Mutations in a minibinder against a Rap1a immunity protein domain-containing protein

The target is a Rap1a immunity protein domain-containing protein from Hyphomicrobiales.

Target sequence: MLQVKTLALASLIALSATQGYAQSQPEPSPQMAEFFAFDREAQEAFIGNGINMIGVVASQTASDIARCMNSWYSADSESQREKHAEIIDAMRRLPQYQPAAIVLAVVEKHCGKFERDE

Starting binder sequence: SIKEKLKELIRLMIKIVSKEHVDEKDIKKIKKKAAEIIGETDNPFVIKFVKNLVMNFLKLIKNPETIKKILKFFLELLESL

Backbone model:
């Protein structure tokens, strides 16, 4: 069921069809409301550490995803800030979900979807 | 395993930030555990995660409720993945 919730997030993004910037404004989840109350430094810290943690798991279970993440989320700070901005924008469009779920969904959008425990 | 060592570090951070006051000994414990994890791996994601987690902990320790929430999110994410 937990794994289904992660996959359902990706499906819900596609089904929600919240196209373009800021058209639909669903009510934020409690966790997302807390995230939006963080200052930008804390938001980017959460996102950067979240991406790196997903990469730790990918490096052990899904090497193709890990290689993609290494290229996509490179050590360049300006590039990283662009990725953080993309994720924050996604959070604003999809505030009903948990922040970590959006981080994972954006990583999966760019680098491929995790499977169940192999 | 590295996943369990990361969980141990995060639990240590949560325990420390939940105290009424955080002293220099507490910070040394976190840095020591982090250095042990970094020294046991060549995985760049692990090294980056641990370095950034400690740095962000030290930056955000003045807002203990915020950092505690962030640490709990990471612990839950590790359990999910």
């Amino acid at each position: 069921m937990l794994q289904v919730k992660t996959l359902a997030l990706a499906s819900l993004i596609a089904l929600s069809a919240t196209q373009g910037y800021a058209q639909s404004q669903p009510e934020p989840s409690p966790q997302m409301a807390e995230f939006f109350a963080f200052d930008r430094e804390a938001q980017e810290a959460f996102i950067g550490n979240g991406i790196n943690m997903i990469g730790v798991v990918a490096s052990q279970t899904a090497s193709d995803i890990a290689r993609c993440m290494n290229s996509w989320y490179s050590a360049d700070s300006e590039s990283q800030r662009e990725k953080h901005a993309e994720i924050i924008d996604a959070m604003r469009r999809l505030p009903q979900y948990q922040p970590a779920a959006i981080v994972l969904a954006v990583v999966e959008k760019h680098c491929g979807k995790f499977e169940r425990d192999e | 395993s590295i996943k369990e060592k990361l969980k141990e570090l995060i639990r240590l951070m949560i325990k420390i930030v939940s105290k009424e006051h955080v002293d220099e000994k507490d910070i040394k414990k976190i840095k020591k555990k982090a250095a042990e994890i970094i020294g046991e791996t060549d995985n760049p994601f692990v090294i980056k995660f641990v370095k950034n987690l400690v740095m962000n902990f030290l930056k955000l320790i003045k807002n203990p409720e915020t950092i505690k929430k962030i640490l709990k999110f990471f612990l839950e994410l590790l359990e999910s993945l």

All structures and mutation effects described here come from computation rather than experiment.

1. Does F73M give this binder better predicted affinity than the starting design has? Prediction: Yes, much better affinity. On binder helix 4, Phe73 lies against target Gln31 and Phe46. Methionine keeps both and also reaches target Phe38 and Pro99, perhaps because a flexible chain fits among these rings better than another rigid ring does. This mutant becomes the current lead.

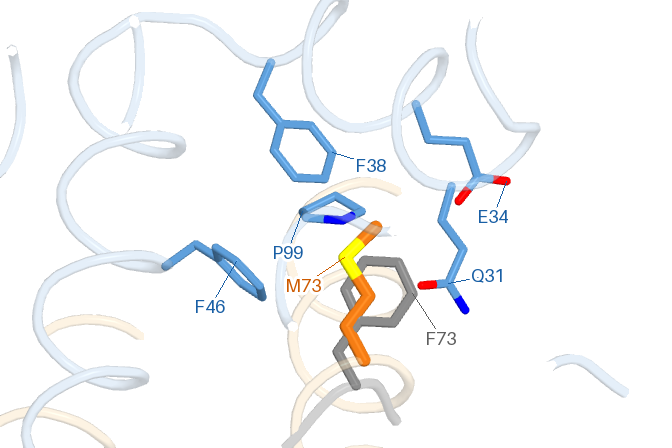
F73M near target Gln31, Phe38, Phe46 and Pro99, with the old side chain gray, the new one orange and target residues blue. Here and below, any dashes link polar atoms that lie close in one sampled model; a bond that most other predictions lack is treated as absent in the text.

2. Is N52S harmful or helpful to the complex? Prediction: Helpful. On helix 3, binder Asn52 only grazes target Asn49 and Asn52. The shorter serine hydrogen-bonds to target Asn49, and binder Lys48 settles against target Asn52, suggesting that a small polar group suits this spot. N52S joins F73M in the current lead.

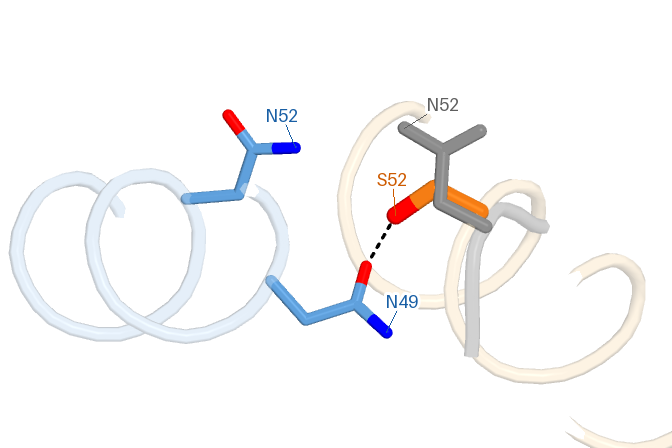
N52S with target Asn49 and Asn52.

3. Will the target be bound less tightly after L60F? Prediction: Yes, less tightly. Leucine and phenylalanine at this helix 3 position both touch target Ala42. The ring adds bulk without finding another partner, but the contacts do not explain the loss. Binder Leu60 stays.

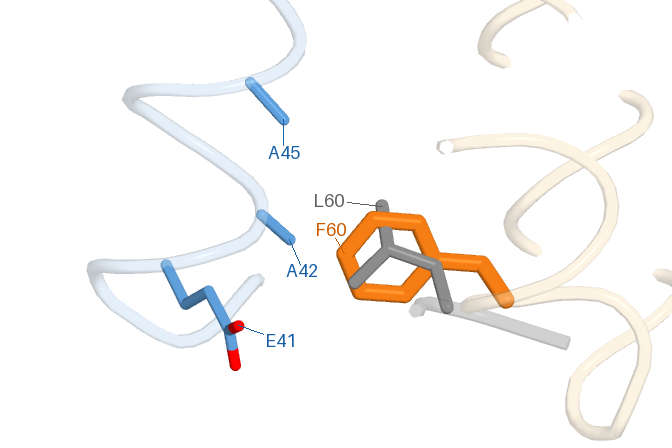
L60F with target Glu41, Ala42 and Ala45.

4. Does V46L give better predicted affinity than the current lead has? Prediction: No, poorer affinity. Either side chain on helix 3 meets target Val56, but in the mutant binder Lys48 leaves target Asn52. The longer leucine may nudge the helix out of place, and binder Val46 is kept.

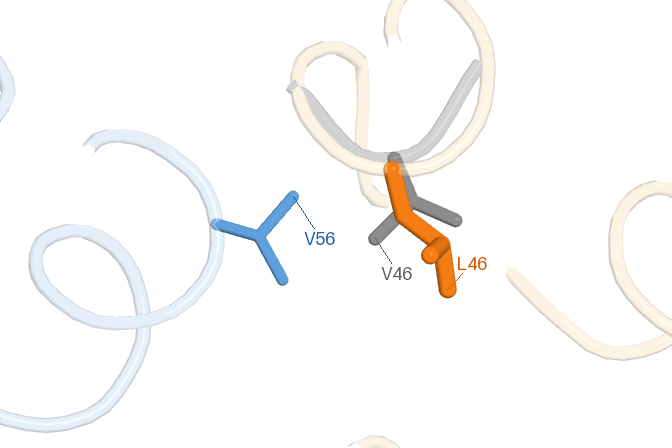
V46L beside target Val56.

5. Does F45W harm or help the complex? Prediction: It helps. On helix 3, binder Phe45 touches target Gly55, Val56, Ser59, Ala66 and Asn70. Tryptophan trades target Ser59 and Ala66 for Asn52 and Met69, while binder Ser52 gains a hydrogen bond to target Asn52. The broader ring may better cover the surface that glycine leaves open. The current lead is now F73M+N52S+F45W.

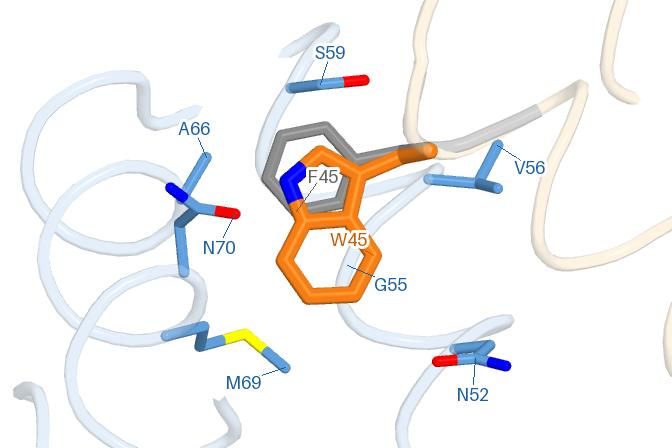
F45W with target Asn52, Gly55, Val56, Met69 and Asn70.

6. Will the target be held less tightly after I70F? Prediction: Yes, far less tightly. Binder Ile70, on helix 4, nestles among target Phe38, Ala42 and Phe46. Phenylalanine keeps the aromatic partners but shifts from target Ala42 to Ala45, and binder Glu76 loses its hydrogen bond to target Gln31. The ring is probably too bulky here, and new salt bridges elsewhere do not compensate. Isoleucine stays.

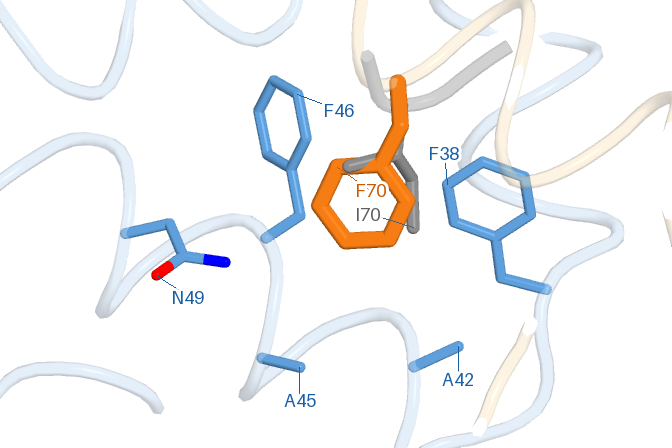
I70F among target Phe38, Ala42, Ala45 and Phe46.

7. Does K48Q improve on the current lead's predicted affinity? Prediction: No, about equal affinity. Glutamine on helix 3 rests against target Asn52 as lysine does, so the positive charge seems dispensable. Binder Ser52 loses its hydrogen bonds to target Asn49 and Asn52 with no clear net cost. The mutation is not carried forward.

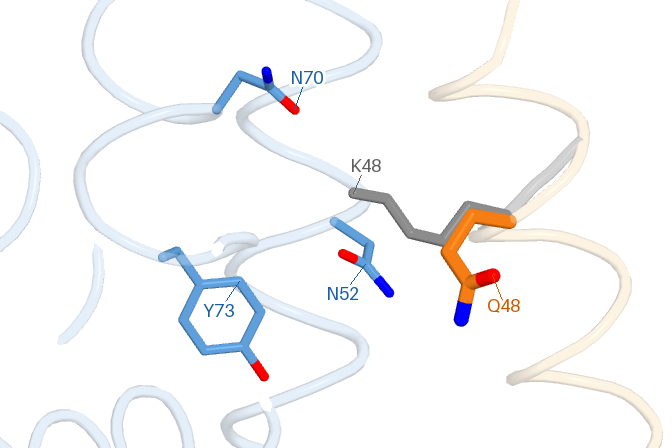
K48Q with target Asn52, Asn70 and Tyr73.

8. Is N43F harmful or helpful to the complex? Prediction: Very harmful. Binder Asn43, in the loop before helix 3, hydrogen-bonds to target Ser59. Phenylalanine cannot make that bond and finds no lasting partner, while binder Trp45 loses target Asn52, Met69 and Asn70. New contacts appear near the binder's N-terminus, but the asparagine may be needed to seat the tryptophan. It is retained.

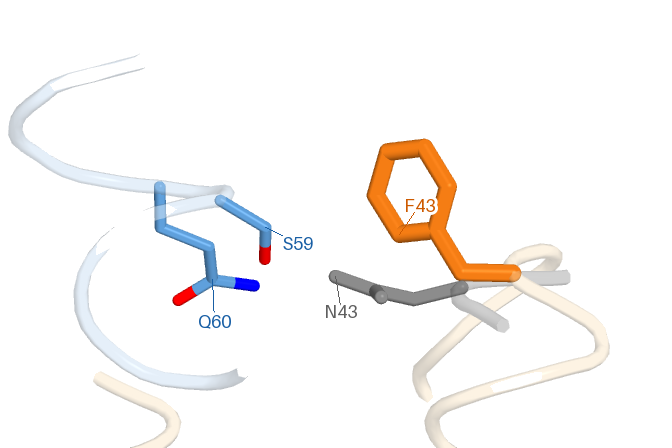
N43F near target Ser59 and Gln60.

9. Will the target be bound less tightly after S80V? Prediction: No, about equally tightly. Binder Ser80, at the end of helix 4, has no persistent partner, and valine only brushes target Arg116. The position seems too peripheral for a hydrophobic group to add much. The current lead is unchanged.

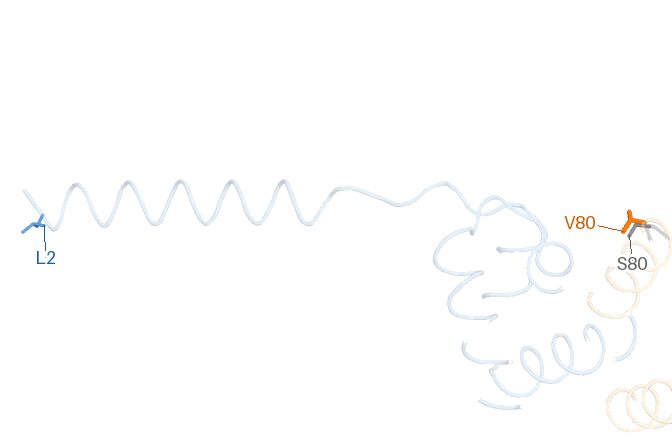
S80V with target Leu2.

10. Does E76Q give better predicted affinity than the current lead has? Prediction: No, about the same. Glutamate and glutamine on helix 4 both hydrogen-bond to target Gln31, whose neutral amide does not require a charged partner. Binder Glu76 stays.

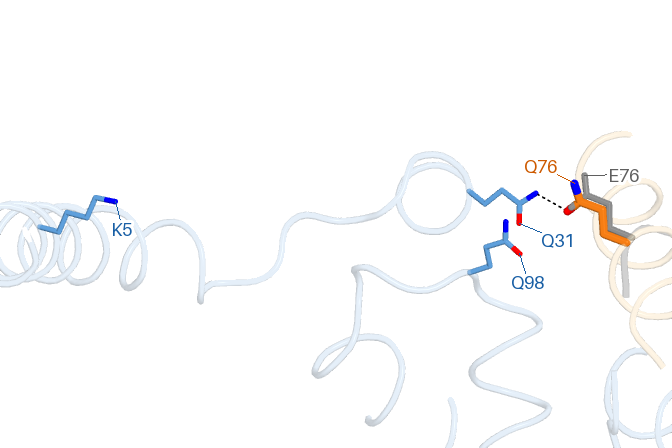
E76Q with target Lys5, Gln31 and Gln98.

11. Is W45L harmful or helpful to the complex? Prediction: Harmful. From helix 3, binder Trp45 spans target Asn52, Gly55, Val56, Met69 and Asn70, whereas leucine only skims target Gly55, Val56 and Ser59. Hydrogen bonds from binder Ser52 to target Asn52 and from the binder's Leu53 backbone to target Asn49 also disappear. Together with F45W, this suggests that the patch rewards a broad ring. Tryptophan remains.

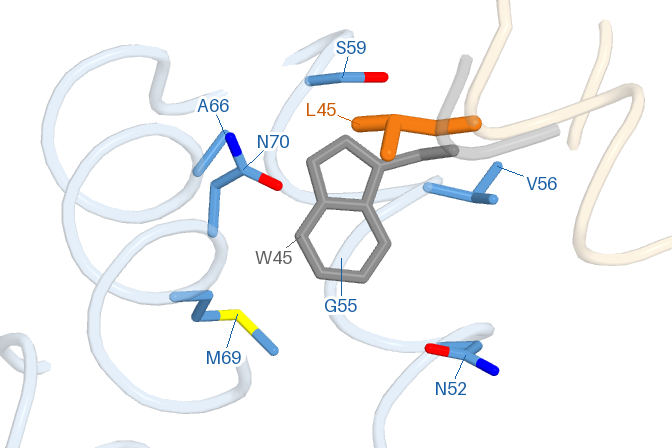
W45L with target Asn52, Gly55, Val56, Ser59, Met69 and Asn70.

12. Will the target be held less tightly after F49H? Prediction: Yes, less tightly. Binder Phe49, on helix 3, covers target Asn49, Asn52, Met53 and Val56. Histidine hydrogen-bonds to target Asn52 but gives up the rest, and the bond between binder Asn43 and target Ser59 breaks. The new polar contact apparently cannot replace the hydrophobic ones, and phenylalanine is kept.

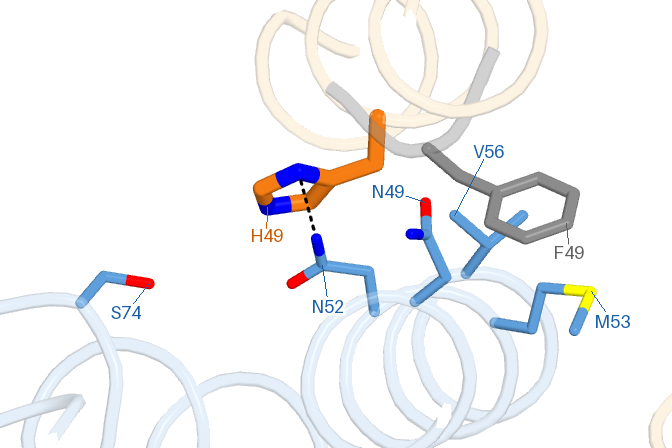
F49H with target Asn49, Asn52, Met53 and Val56.

13. Does L6Y raise predicted affinity above the current lead's? Prediction: No, it is about equal. On helix 1, binder Leu6 just reaches target Val56. Tyrosine makes fuller contact there and hydrogen-bonds to target Gln60, and binder Lys59 forms a salt bridge with target Glu41. Binder Phe49 loses target Asn49, though it is unclear whether that cancels these gains. Leucine stays.

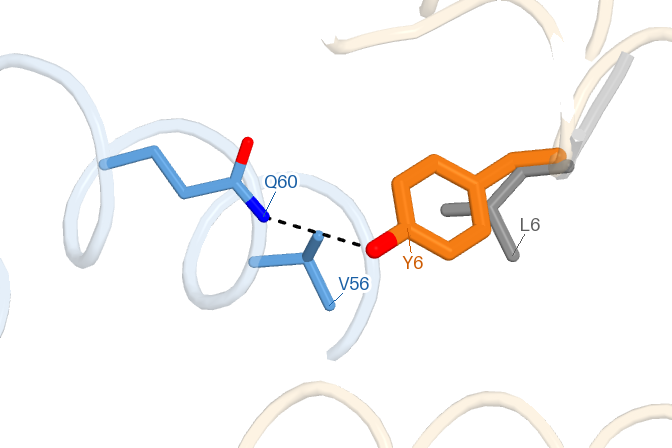
L6Y beside target Val56 and Gln60.

14. Does F74M harm or help the complex? Prediction: Neither; it is roughly neutral. On helix 4, methionine preserves the contacts of binder Phe74 with target Phe46, Asn49 and Met53, while nearby hydrogen bonds rearrange. Hydrophobic bulk seems to matter more here than aromaticity. The mutation is not adopted.

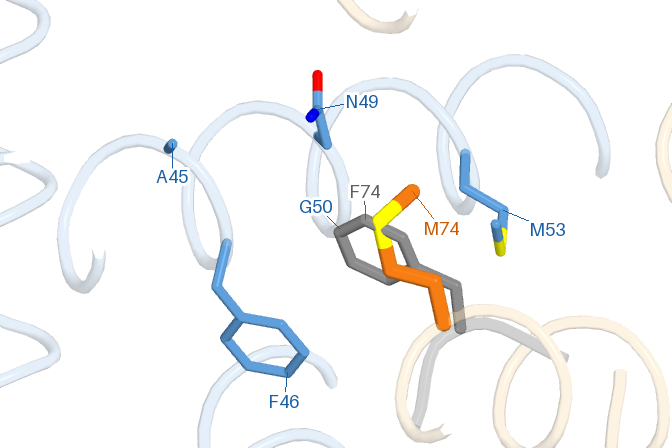
F74M with target Phe46, Asn49 and Met53.

15. Will the target be bound less tightly after L81Y? Prediction: No, about as tightly. The binder's terminal Leu81 sits against target Ile54, Val57 and Leu104. Tyrosine keeps only Val57 of these and hydrogen-bonds to target Gln60, plausibly an even exchange of hydrophobic for polar contact. The current lead keeps leucine.

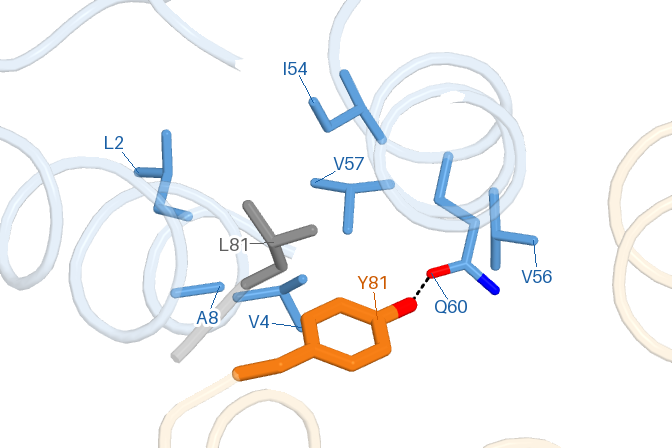
L81Y with target Ile54, Val57 and Gln60.

16. Does K59S give better predicted affinity than the current lead has? Prediction: No, about equal affinity. Binder Lys59, on helix 3, makes only glancing contact with target Glu41. Serine hydrogen-bonds to it, but may gain little because water competes for such bonds. Lysine is retained.

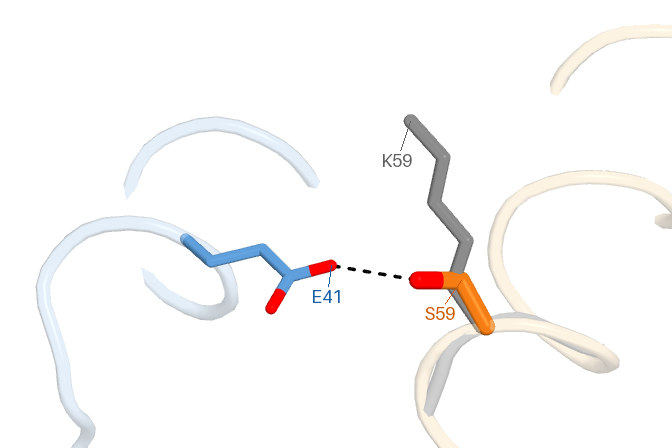
K59S beside target Glu41.

17. Is T66M harmful or helpful to the complex? Prediction: Harmful. Binder Thr66, on helix 4, leans on target Phe38. Methionine also reaches target Ala42, but binder Ile70 loses that same residue and binder Lys69 loses target Phe38. The longer chain probably crowds out its neighbours, and threonine stays.

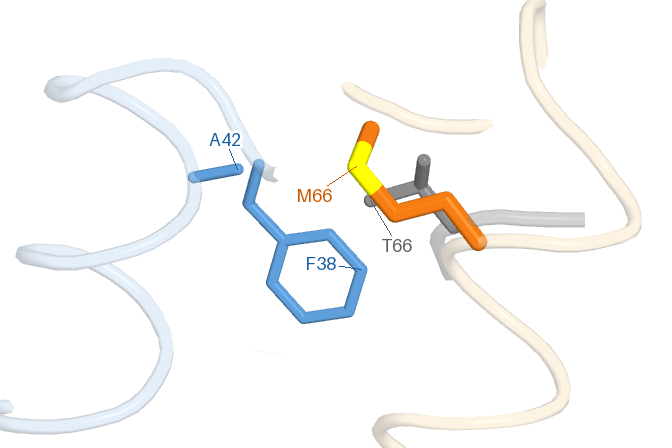
T66M with target Phe38 and Ala42.

The best design overall is F73M+N52S+F45W, with a confidently modelled interface and much better predicted binding than the starting design.

Final binder sequence: SIKEKLKELIRLMIKIVSKEHVDEKDIKKIKKKAAEIIGETDNPWVIKFVKSLVMNFLKLIKNPETIKKILKMFLELLESL

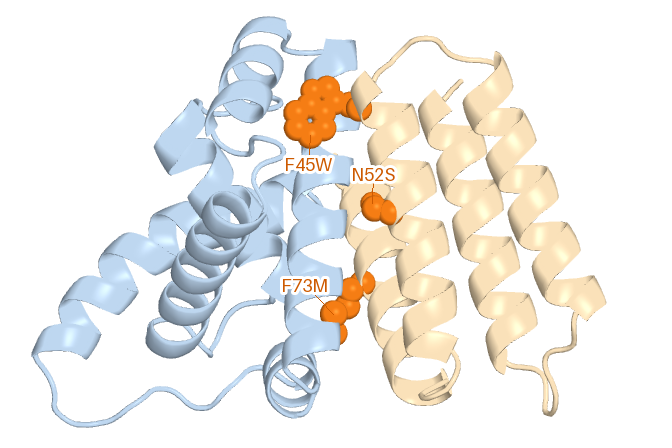
The whole final complex, with the target pale blue, the binder pale orange and the side chains changed by F73M+N52S+F45W as orange spheres.

The predictions favor a binder that lays helices 3 and 4 across the target's largely hydrophobic helical surface. On binder helix 3, they favor a broad aromatic at position 45 over target Gly55 and Met69, compact valine at 46, phenylalanine at 49 against target Met53 and Val56, and a small hydrogen-bonding residue at 52 facing target Asn49. In the preceding loop, they favor Asn43, which bonds to target Ser59.

On binder helix 4, fit around target Phe38, Ala42 and Phe46 appears to count for more than size: threonine at 66, isoleucine at 70 and flexible methionine at 73 are preferred, while 74 accepts phenylalanine or methionine. The mutations tried at binder positions 6, 48, 59, 76, 80 and 81 make little predicted difference, even when they add a hydrogen bond. The predictions argue against extra bulk at binder positions 46, 60, 66 and 70, a smaller side chain at 45, a polar ring at 49, and a hydrophobic ring at 43.